# Interface mutations in an antibody Fv designed against a helix-turn-helix protein

The target was the helix-turn-helix type 11 domain-containing protein from Cytophagia.

Target sequence (possibly a single domain): MEKQIERIERLHNLIRLKATGTPKECAEKLEISERQLYRLLDLMKELGAPVYYEVYYRAYCYEYEVEWSFGFKKLIKTY

Starting Fv: VH: EVQLVQSGAEVKKPGASVKVSCKASGYTFRPRAIYWVRQAPGQGLEWIGEIAIPKGKTNFNEKFKSRATLTVDTSTSTAYLELSSLRSEDTAVYYCARMTISGYWGQGTLVTVSS VL: DIQMTQSPSSLSASVGDRVTITCKASQNVYDNLAWFQQKPGKAPKGLIYSAKFKRSGVPSRFSGSGSGTDFTLTISSLQPEDFATYYCQQRFTLPLTFGQGTKVEIK

Predicted complex (target, then binder):
């Protein structure tokens, strides 16, 4: 539990700075498997993170600026 | 509603140039890329290139690099594709799009190149 | 260049059928795969990003799966409005490339 929160924080900072590198490089930086990286990225997207892979930077990026916090955000319905 | 609205259809002769506009409405341009894709009649989709906003950095499909110019005017929220030295095989519908998470496409601009 | 190959090229199905379309990349693209729907005479519409995440407003009957080189788009219960051509696209390396398309016709 605490490891996953720490990993999300580290991944968030790498994404914010466009410093993840490729999926392989990012997994190496976080000292996790590529499969674990996919799970973290998927979790972040399920929580509303606007993360995508940008080919120009060869790195994961946010579509718009976000803040990471430990709390829950108000649910905004987009339907 | 977010929309990408493109300029109208064009008819051109071989050797001419065409400039297609793509105006974003319903939101302010964000730091993001506008992508350009074309589709020849009855054919699939072909990526032309992209332009990053606001700095205007570009990436091109090598096939188009010598003939294509991408620009952006942030004050009007409008992106432009200019394709020069047109040939009949350039006849296609040209689309602008945001292909990240917000996958909005323009309505398309038919460019017909005929002698 | 990464080639994207879709299967099948076309299919016919009845309303209510489960439809599966596959997309194969010639090289690893990880999860950097998008799916688009295009109806005749209209611009493509994004359905899925990052292999399996639906864009806002996409019906729940659409789902994506896969990673690496093998990807699937599934329509769990085909509706009349799903008559369209579907494309996959990789966004891992330049040039960005699309599959050749899968035309879905309603019987």
């Amino acid at each position: 539990m605490e490891k996953q929160i720490e990993r999300i924080e580290r991944l968030h900072n790498l994404i914010r700075l466009k410093a993840t590198g490729t999926p392989k490089e990012c997994a190496e930086k976080l000292e996790i498997s590529e499969r674990q990286l996919y799970r973290l990225l998927d979790l972040m997207k399920e929580l509303g993170a606007p993360v995508y892979y940008e080919v120009y930077y060869r790195a994961y990026c946010y579509e718009y600026e976000v803040e990471w916090s430990f709390g829950f955000k108000k649910l905004i319905k987009t339907y | 509603e977010v929309q990408l609205v493109q300029s109208g259809a064009e008819v051109k002769k071989p050797g001419a140039s065409v400039k297609v506009s793509c105006k974003a409405s319903g939101y302010t341009f964000r730091p993001r890329a506008i992508y350009w894709v074309r589709q020849a009649p009855g054919q699939g989709l072909e990526w032309i290139g992209e332009i990053a906003i606001p700095k205007g950095k570009t990436n091109f499909n090598e096939k188009f690099k010598s003939r294509a110019t991408l620009t952006v005017d942030t004050s009007t929220s409008t992106a432009y594709l200019e394709l020069s030295s047109l040939r009949s095989e350039d006849t296609a519908v040209y689309y602008c799009a945001r292909m990240t998470i917000s996958g909005y496409w323009g309505q398309g601009t038919l460019v017909t190149v005929s002698s | 260049d990464i080639q994207m190959t879709q299967s099948p090229s076309s299919l016919s199905a009845s309303v209510g059928d489960r439809v599966t379309i596959t997309c194969k990349a010639s090289q690893n693209v990880y999860d950097n795969l998008a799916w688009f729907q295009q109806k005749p005479g209209k611009a493509p519409k994004g359905l899925i990003y990052s292999a399996k995440f639906k864009r806002s407003g996409v019906p729940s009957r659409f789902s994506g799966s896969g990673s690496g080189t093998d990807f699937t788009l599934t329509i769990s219960s085909l509706q009349p409005e799903d008559f369209a051509t579907y494309y996959c696209q990789q966004r891992f390396t330049l040039p960005l490339t699309f599959g050749q398309g899968t035309k879905v016709e309603i019987k």

All structures, and every judgment that a mutation strengthened, weakened or preserved binding, came from computation rather than measurement.

## CDR-H1, CDR-L1 and the target's acidic residues

The first variant carried VH A33V (each chain is numbered sequentially), replacing a CDR-H1 alanine that had no stable contact with the target. The mutation was expected to strengthen the complex, and this variant became the incumbent, the design on which further mutations were made. The valine rested against target E54 and Y56, and VH E50 also came into contact with that tyrosine. The small branched side chain probably filled space that alanine had left empty.

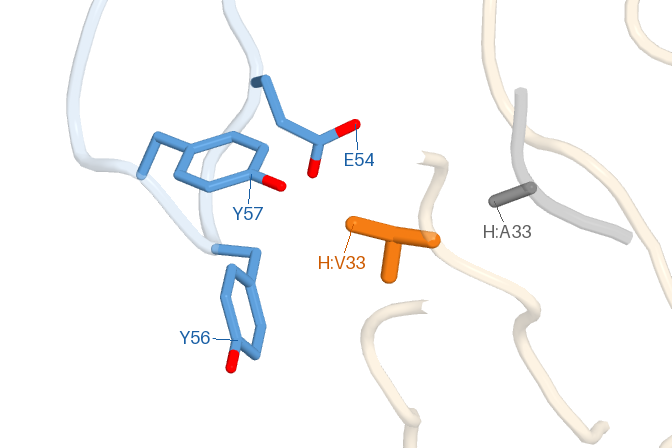
VH A33V beside target E54, Y56 and Y57, with the old side chain in gray, the new one in orange and target residues in blue. Throughout, dashed lines are the polar contacts of just the one model drawn; a bond that most other predictions lack is treated as absent in the text.

The next variant combined VH Y27R+T100F with VL D31L. VH Y27 in CDR-H1 had no consistent partner, whereas VH T100 in CDR-H3 touched target Y52 and hydrogen-bonded to target E63. VL D31 in CDR-L1 lay against target Y38, near the like-charged D42, and formed a salt bridge with target K45. With these mutations, the predicted interaction was severely undermined, and the incumbent stayed. The Fv could not be placed reliably on the target, so the loss could not be traced to a particular contact or mutation.

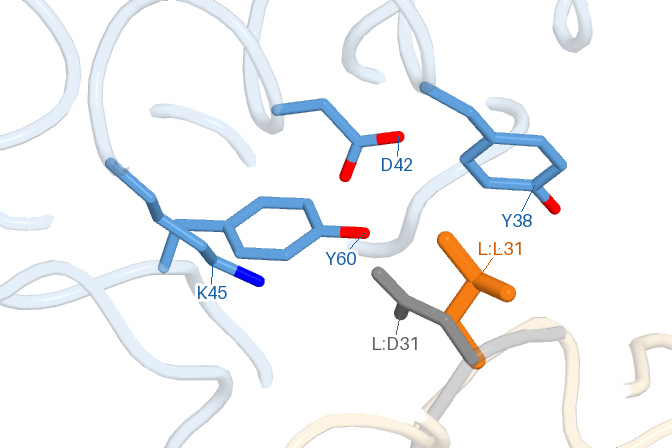
VL D31L with target Y38, D42, K45 and Y60.

VH V33K put a lysine in place of the valine that met target E54 and Y56. It merited attention because it impaired modelled binding, and valine was retained. The lysine formed a salt bridge with target E54 but did not contact Y56. VH Y35 also lost its hydrogen bond to target E54, and VH E50 gave up target Y56 and sat close to the same acid. The new ion pair apparently could not repay the disturbance around it.

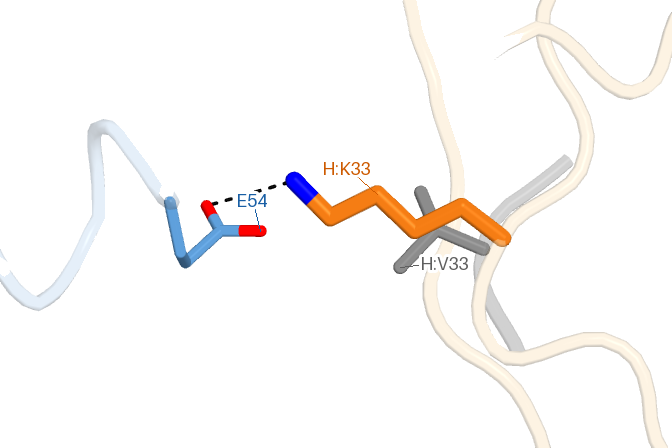
VH V33K at target E54, with the earlier binder superposed on the new pose.

## The CDR3 loops and their neighbours

VL R91P replaced a CDR-L3 arginine that only grazed target Y53 and V55. According to the prediction, it made the Fv no better or worse at holding the target, and it was not adopted. Proline was equally peripheral, suggesting that the arginine side chain contributed little. New backbone hydrogen bonds from VL Y30 and D31 to target Y38 brought no net benefit, perhaps because VH E50 again approached target E54.

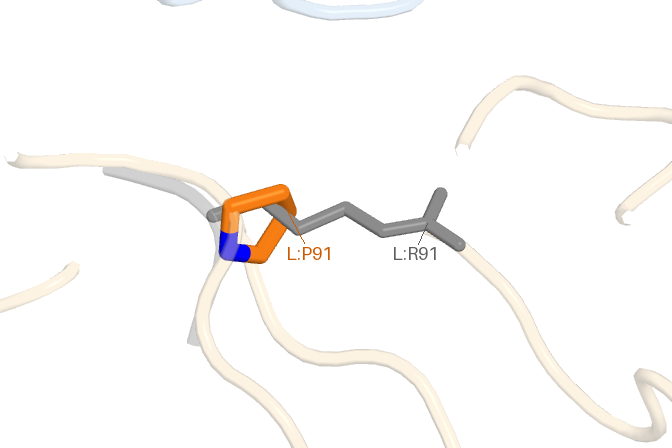
VL R91P, with no target residue near enough to be drawn.

VH V33I+K57F+S102K altered each heavy-chain CDR. V33 had contacted target E54 and Y56, K57 had brushed target Y56, and S102 had hydrogen-bonded to target E63 through both backbone and side chain. The combination was expected to leave the complex about as strong as before, and the incumbent stood. Isoleucine met target Y56 and Y57, phenylalanine remained marginal, and lysine lay against target E63 with only the backbone bond intact. The mutations may each have been tolerated, or their effects may have cancelled.

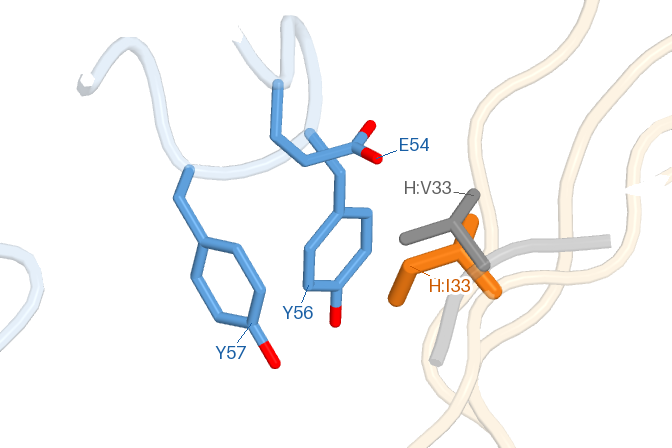
VH V33I with target E54, Y56 and Y57.

VH I101L changed the branching of a CDR-H3 side chain that nestled against target P50, V51 and Y52. Owing to this mutation, the computed interaction was undermined, so isoleucine stayed. Leucine still reached target P50 and Y52 but exchanged V51 for E63, while VH E50 drew near target E54. Leucine's shape may have fitted less well here, placing nonpolar bulk beside a carboxylate.

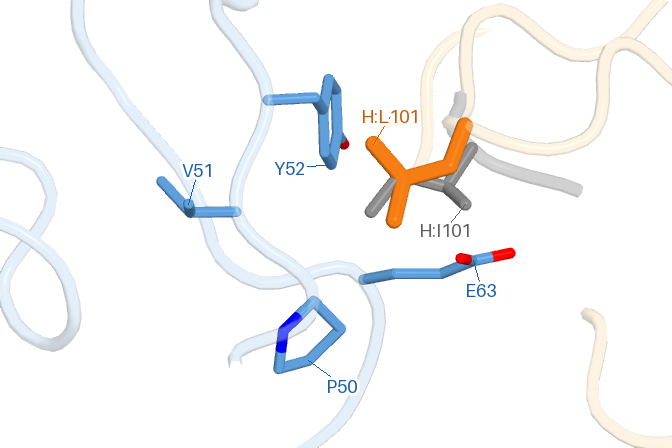
VH I101L with target P50, V51, Y52 and E63.

## The CDR2 loops

VL F53R replaced a CDR-L2 ring that lay across the target's helical residues D42 and K45. It was of interest because it scarcely moved predicted binding, and it was not carried forward. The arginine formed salt bridges with target D42 and E46 while still touching K45. Exposed ion pairs compete with water, and these probably did little more than compensate for the lost aromatic surface.

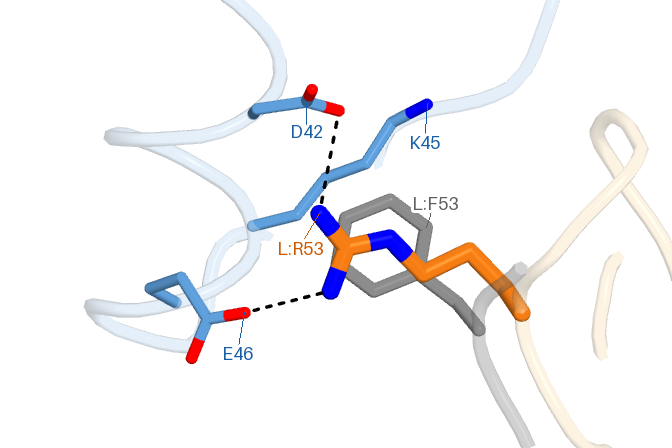
VL F53R with target D42, K45 and E46.

VH E50L removed the charge from a CDR-H2 residue that leaned on target Y56. According to the prediction, it made the Fv far better at holding the target, and the variant became the incumbent. Leucine kept the contact with target Y56, and VH Y35 settled against target E54, although VL Y30 lost a hydrogen bond to target E34. The glutamate had been close to target E54 in the starting design and several variants. Leucine plausibly preserved the packing while removing both this latent repulsion and the cost of burying a charge.

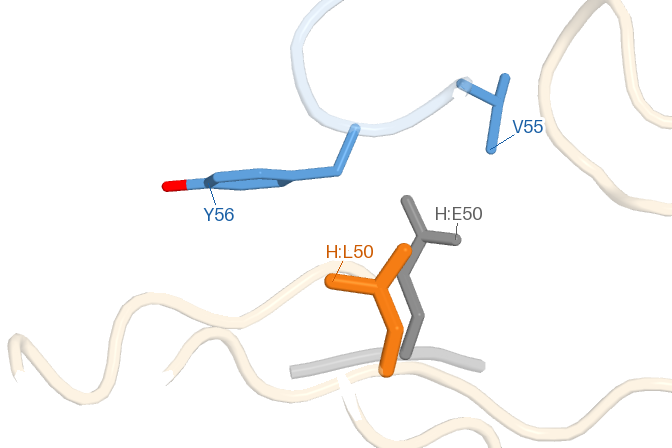
VH E50L with target V55 and Y56.

## CDR-L3 and CDR-L1

VL F92E substituted glutamate for a CDR-L3 phenylalanine in contact with target P23 and Y53. The mutation was expected to weaken the complex and was set aside. Glutamate only skimmed target P23, Y53 and V55. Proline and tyrosine rings offer a largely nonpolar surface, which presumably suited phenylalanine better than a strongly hydrated carboxylate.

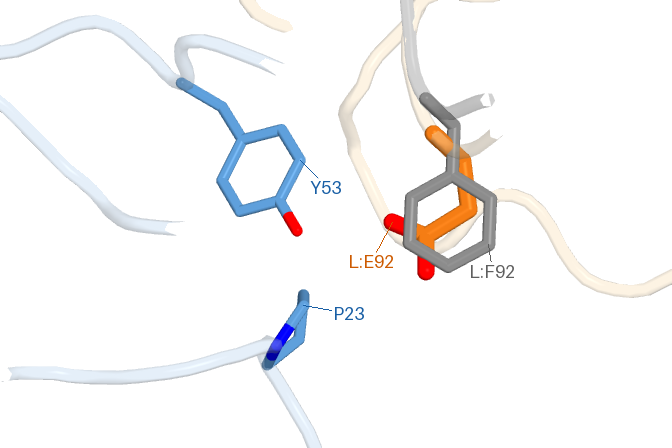
VL F92E with target P23 and Y53.

VL R91D reversed the charge of the adjacent arginine, which lay at the fringe of target Y53 and V55. As a result, the modelled interaction was greatly undermined, and the incumbent was kept. Aspartate was just as marginal, but VH Y35 and T100 lost their packing against target E54 and E63, respectively, even as VH R98 gained a salt bridge to the latter. Since proline had been tolerated, introducing an acid was a likelier cause than losing arginine. The local contacts did not explain the size of the effect.

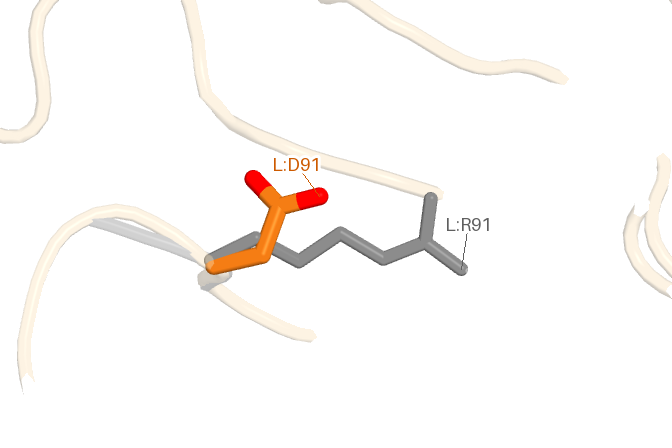
VL R91D, with no target residue within drawing range.

VL D31R reversed the charge of the CDR-L1 aspartate that touched target Y38, paired with target K45 and sat near target D42. It deserved notice because it improved predicted binding, and it was carried forward. Arginine kept the contact with target Y38 and formed a salt bridge with D42, while VL F92 gained a contact with target T22. Turning a repulsion into an attraction seemed to outweigh the loss of the pairing with target K45.

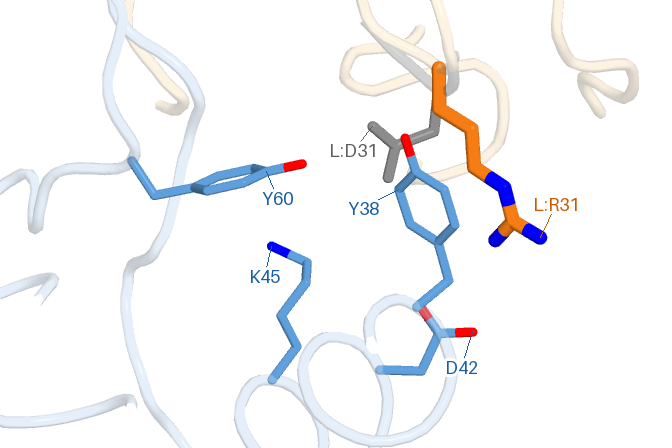
VL D31R with target Y38, D42, K45 and Y60.

## The flanks of CDR-H1

VH Y35F deleted the hydroxyl from a tyrosine that hydrogen-bonded to target E54 and pressed against both it and target V55. According to the prediction, the Fv became worse at holding the target, and tyrosine was retained. Phenylalanine touched only target V55. Because the two side chains differ solely by the hydroxyl, its bond to target E54 was the likely source of tyrosine's advantage.

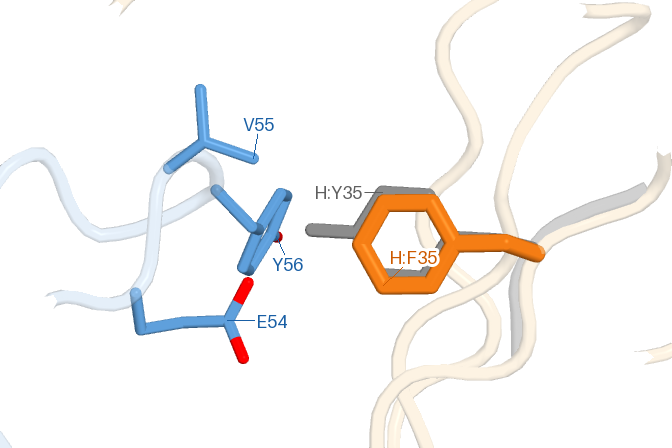
VH Y35F with target E54, V55 and Y56.

VH R32F replaced an arginine that, in the incumbent, lay near the like-charged target K18. It was expected to leave the strength of the complex essentially unchanged and was not taken up. Phenylalanine found no lasting partner on the target, and any repulsion it relieved had probably been weak.

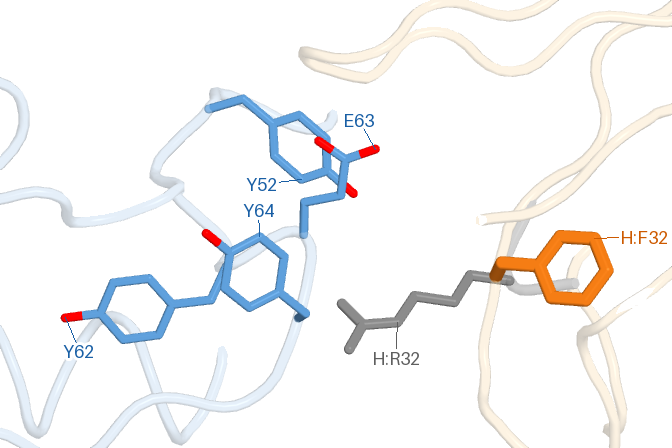
VH R32F with target Y52, Y62, E63 and Y64.

## The loops around the target's strands and E63

VH I101S was combined with VL N32L+F53W. VH I101 had been touching target P50 and Y52, VL N32 in CDR-L1 had met target Y53, and VL F53 had rested on target K45. Through these mutations, the predicted interaction was reinforced, and the variant became the incumbent.

Serine gave up the isoleucine's packing but hydrogen-bonded to target E63, which a leucine side chain there could not do. VL L32 reached target P23, Y53 and Y60, while VL W53 covered target L41, K45 and V51 and hydrogen-bonded to D42. VL Y30 gained contacts with target K24 and E34, and the framework residue VL Y49 with target Y52, although VL F92 left target Y53. Broader light-chain packing and the new hydrogen bonds were plausible contributors, but none of the mutations was tested alone.

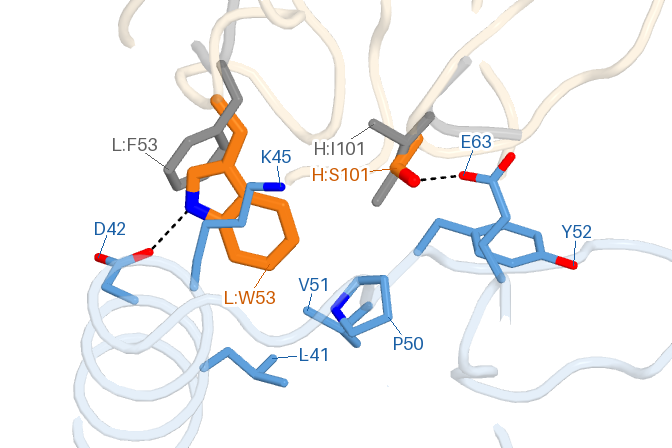
VH I101S and VL F53W with target L41, D42, K45, P50, V51, Y52 and E63.

VH S102A removed the hydroxyl of the CDR-H3 serine whose backbone and side chain both bonded to target E63. It was worth examining because computed binding hardly moved, leaving the incumbent in place. Alanine made no persistent contact, and VH S101 also lost its bond to target E63. These bonds apparently added little net stability, perhaps because water could replace them.

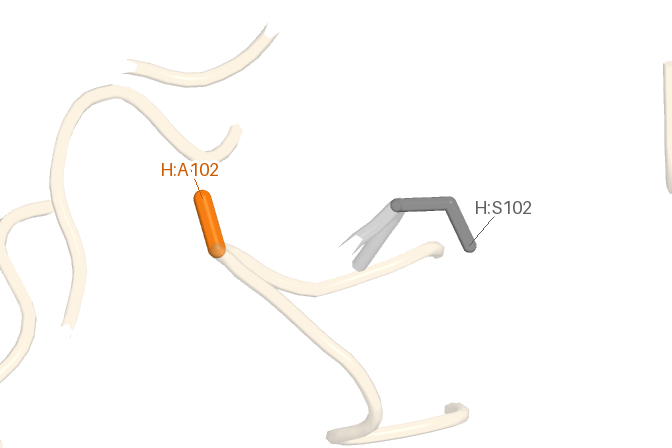
VH S102A, with the earlier binder superposed on the new pose and no target residue close enough to appear.

VH S102T instead added a methyl group to the same serine beside target E63. According to the prediction, the Fv held the target about as well as before, and serine stayed. Threonine lay against target E63 and kept a side-chain hydrogen bond, though not the backbone one, again suggesting a permissive position.

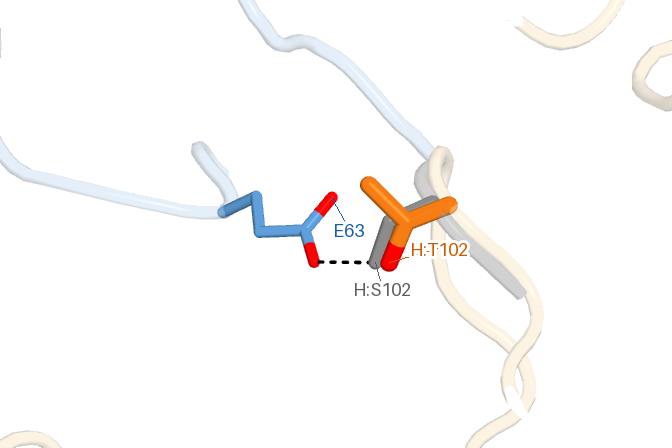
VH S102T with target E63.

VH V33Y+K57Y was combined with VL F92L. VH V33 had contacted target E54 and Y56, VH K57 had lain along target Y56, and VL F92 had touched target T22. Together the mutations were expected to weaken the complex greatly, and they were discarded. VH Y33 reached target E54, Y56 and Y57, and VH Y57 stayed on target Y56. However, VL L92 made only glancing contacts, and VH Y35 lost its packing against target E54. Crowding at VH 33 and loss of the ring at VL 92 were both possible causes, but they could not be separated.

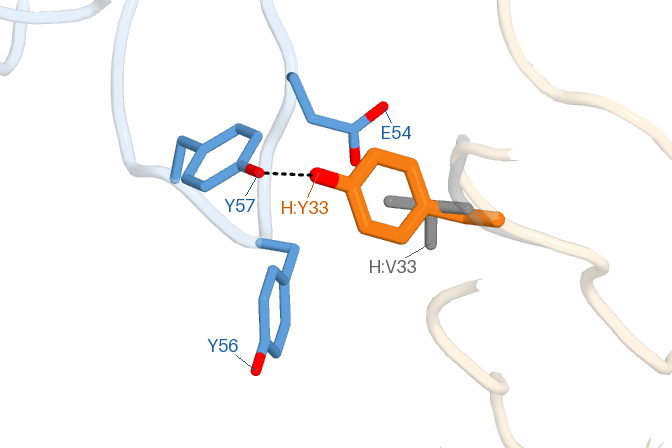
VH V33Y with target E54, Y56 and Y57.

## The interface as a whole

The best design overall carried VH A33V+E50L+I101S and VL D31R+N32L+F53W. Its interface was modelled with confidence, and its predicted binding was far better than that of the starting Fv.

Final Fv: VH: EVQLVQSGAEVKKPGASVKVSCKASGYTFRPRVIYWVRQAPGQGLEWIGLIAIPKGKTNFNEKFKSRATLTVDTSTSTAYLELSSLRSEDTAVYYCARMTSSGYWGQGTLVTVSS VL: DIQMTQSPSSLSASVGDRVTITCKASQNVYRLLAWFQQKPGKAPKGLIYSAKWKRSGVPSRFSGSGSGTDFTLTISSLQPEDFATYYCQQRFTLPLTFGQGTKVEIK

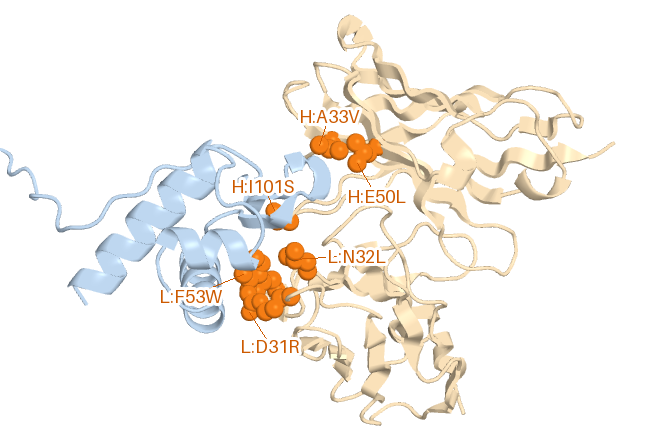
The final complex, with the target in pale blue, the Fv in pale orange and side chains that differ from the start as orange spheres.

Against target E54, V55 and Y56, the predictions favored uncharged, closely fitting side chains: a compact branched residue at VH 33, leucine at VH 50, and tyrosine at VH 35 to supply a hydrogen bond. Along the target helix bearing Y38 and D42, they favored arginine over aspartate at VL 31. Leucine at VL 32 and tryptophan at VL 53 extended the nonpolar contact, although they were favored only as a set with serine at VH 101. Phenylalanine remained the preferred residue at VL 92, near target T22 and P23.

The predictions disfavored acids at VH 50, VL 91 and VL 92, as well as lysine at VH 33, phenylalanine at VH 35 and leucine at VH 101. A bulky ring at VH 33 was also suspect, whereas VH 32 and VH 102 tolerated the changes tried. An added salt bridge did not by itself improve predicted binding, and it was favored only where it replaced a repulsion and left the existing packing intact.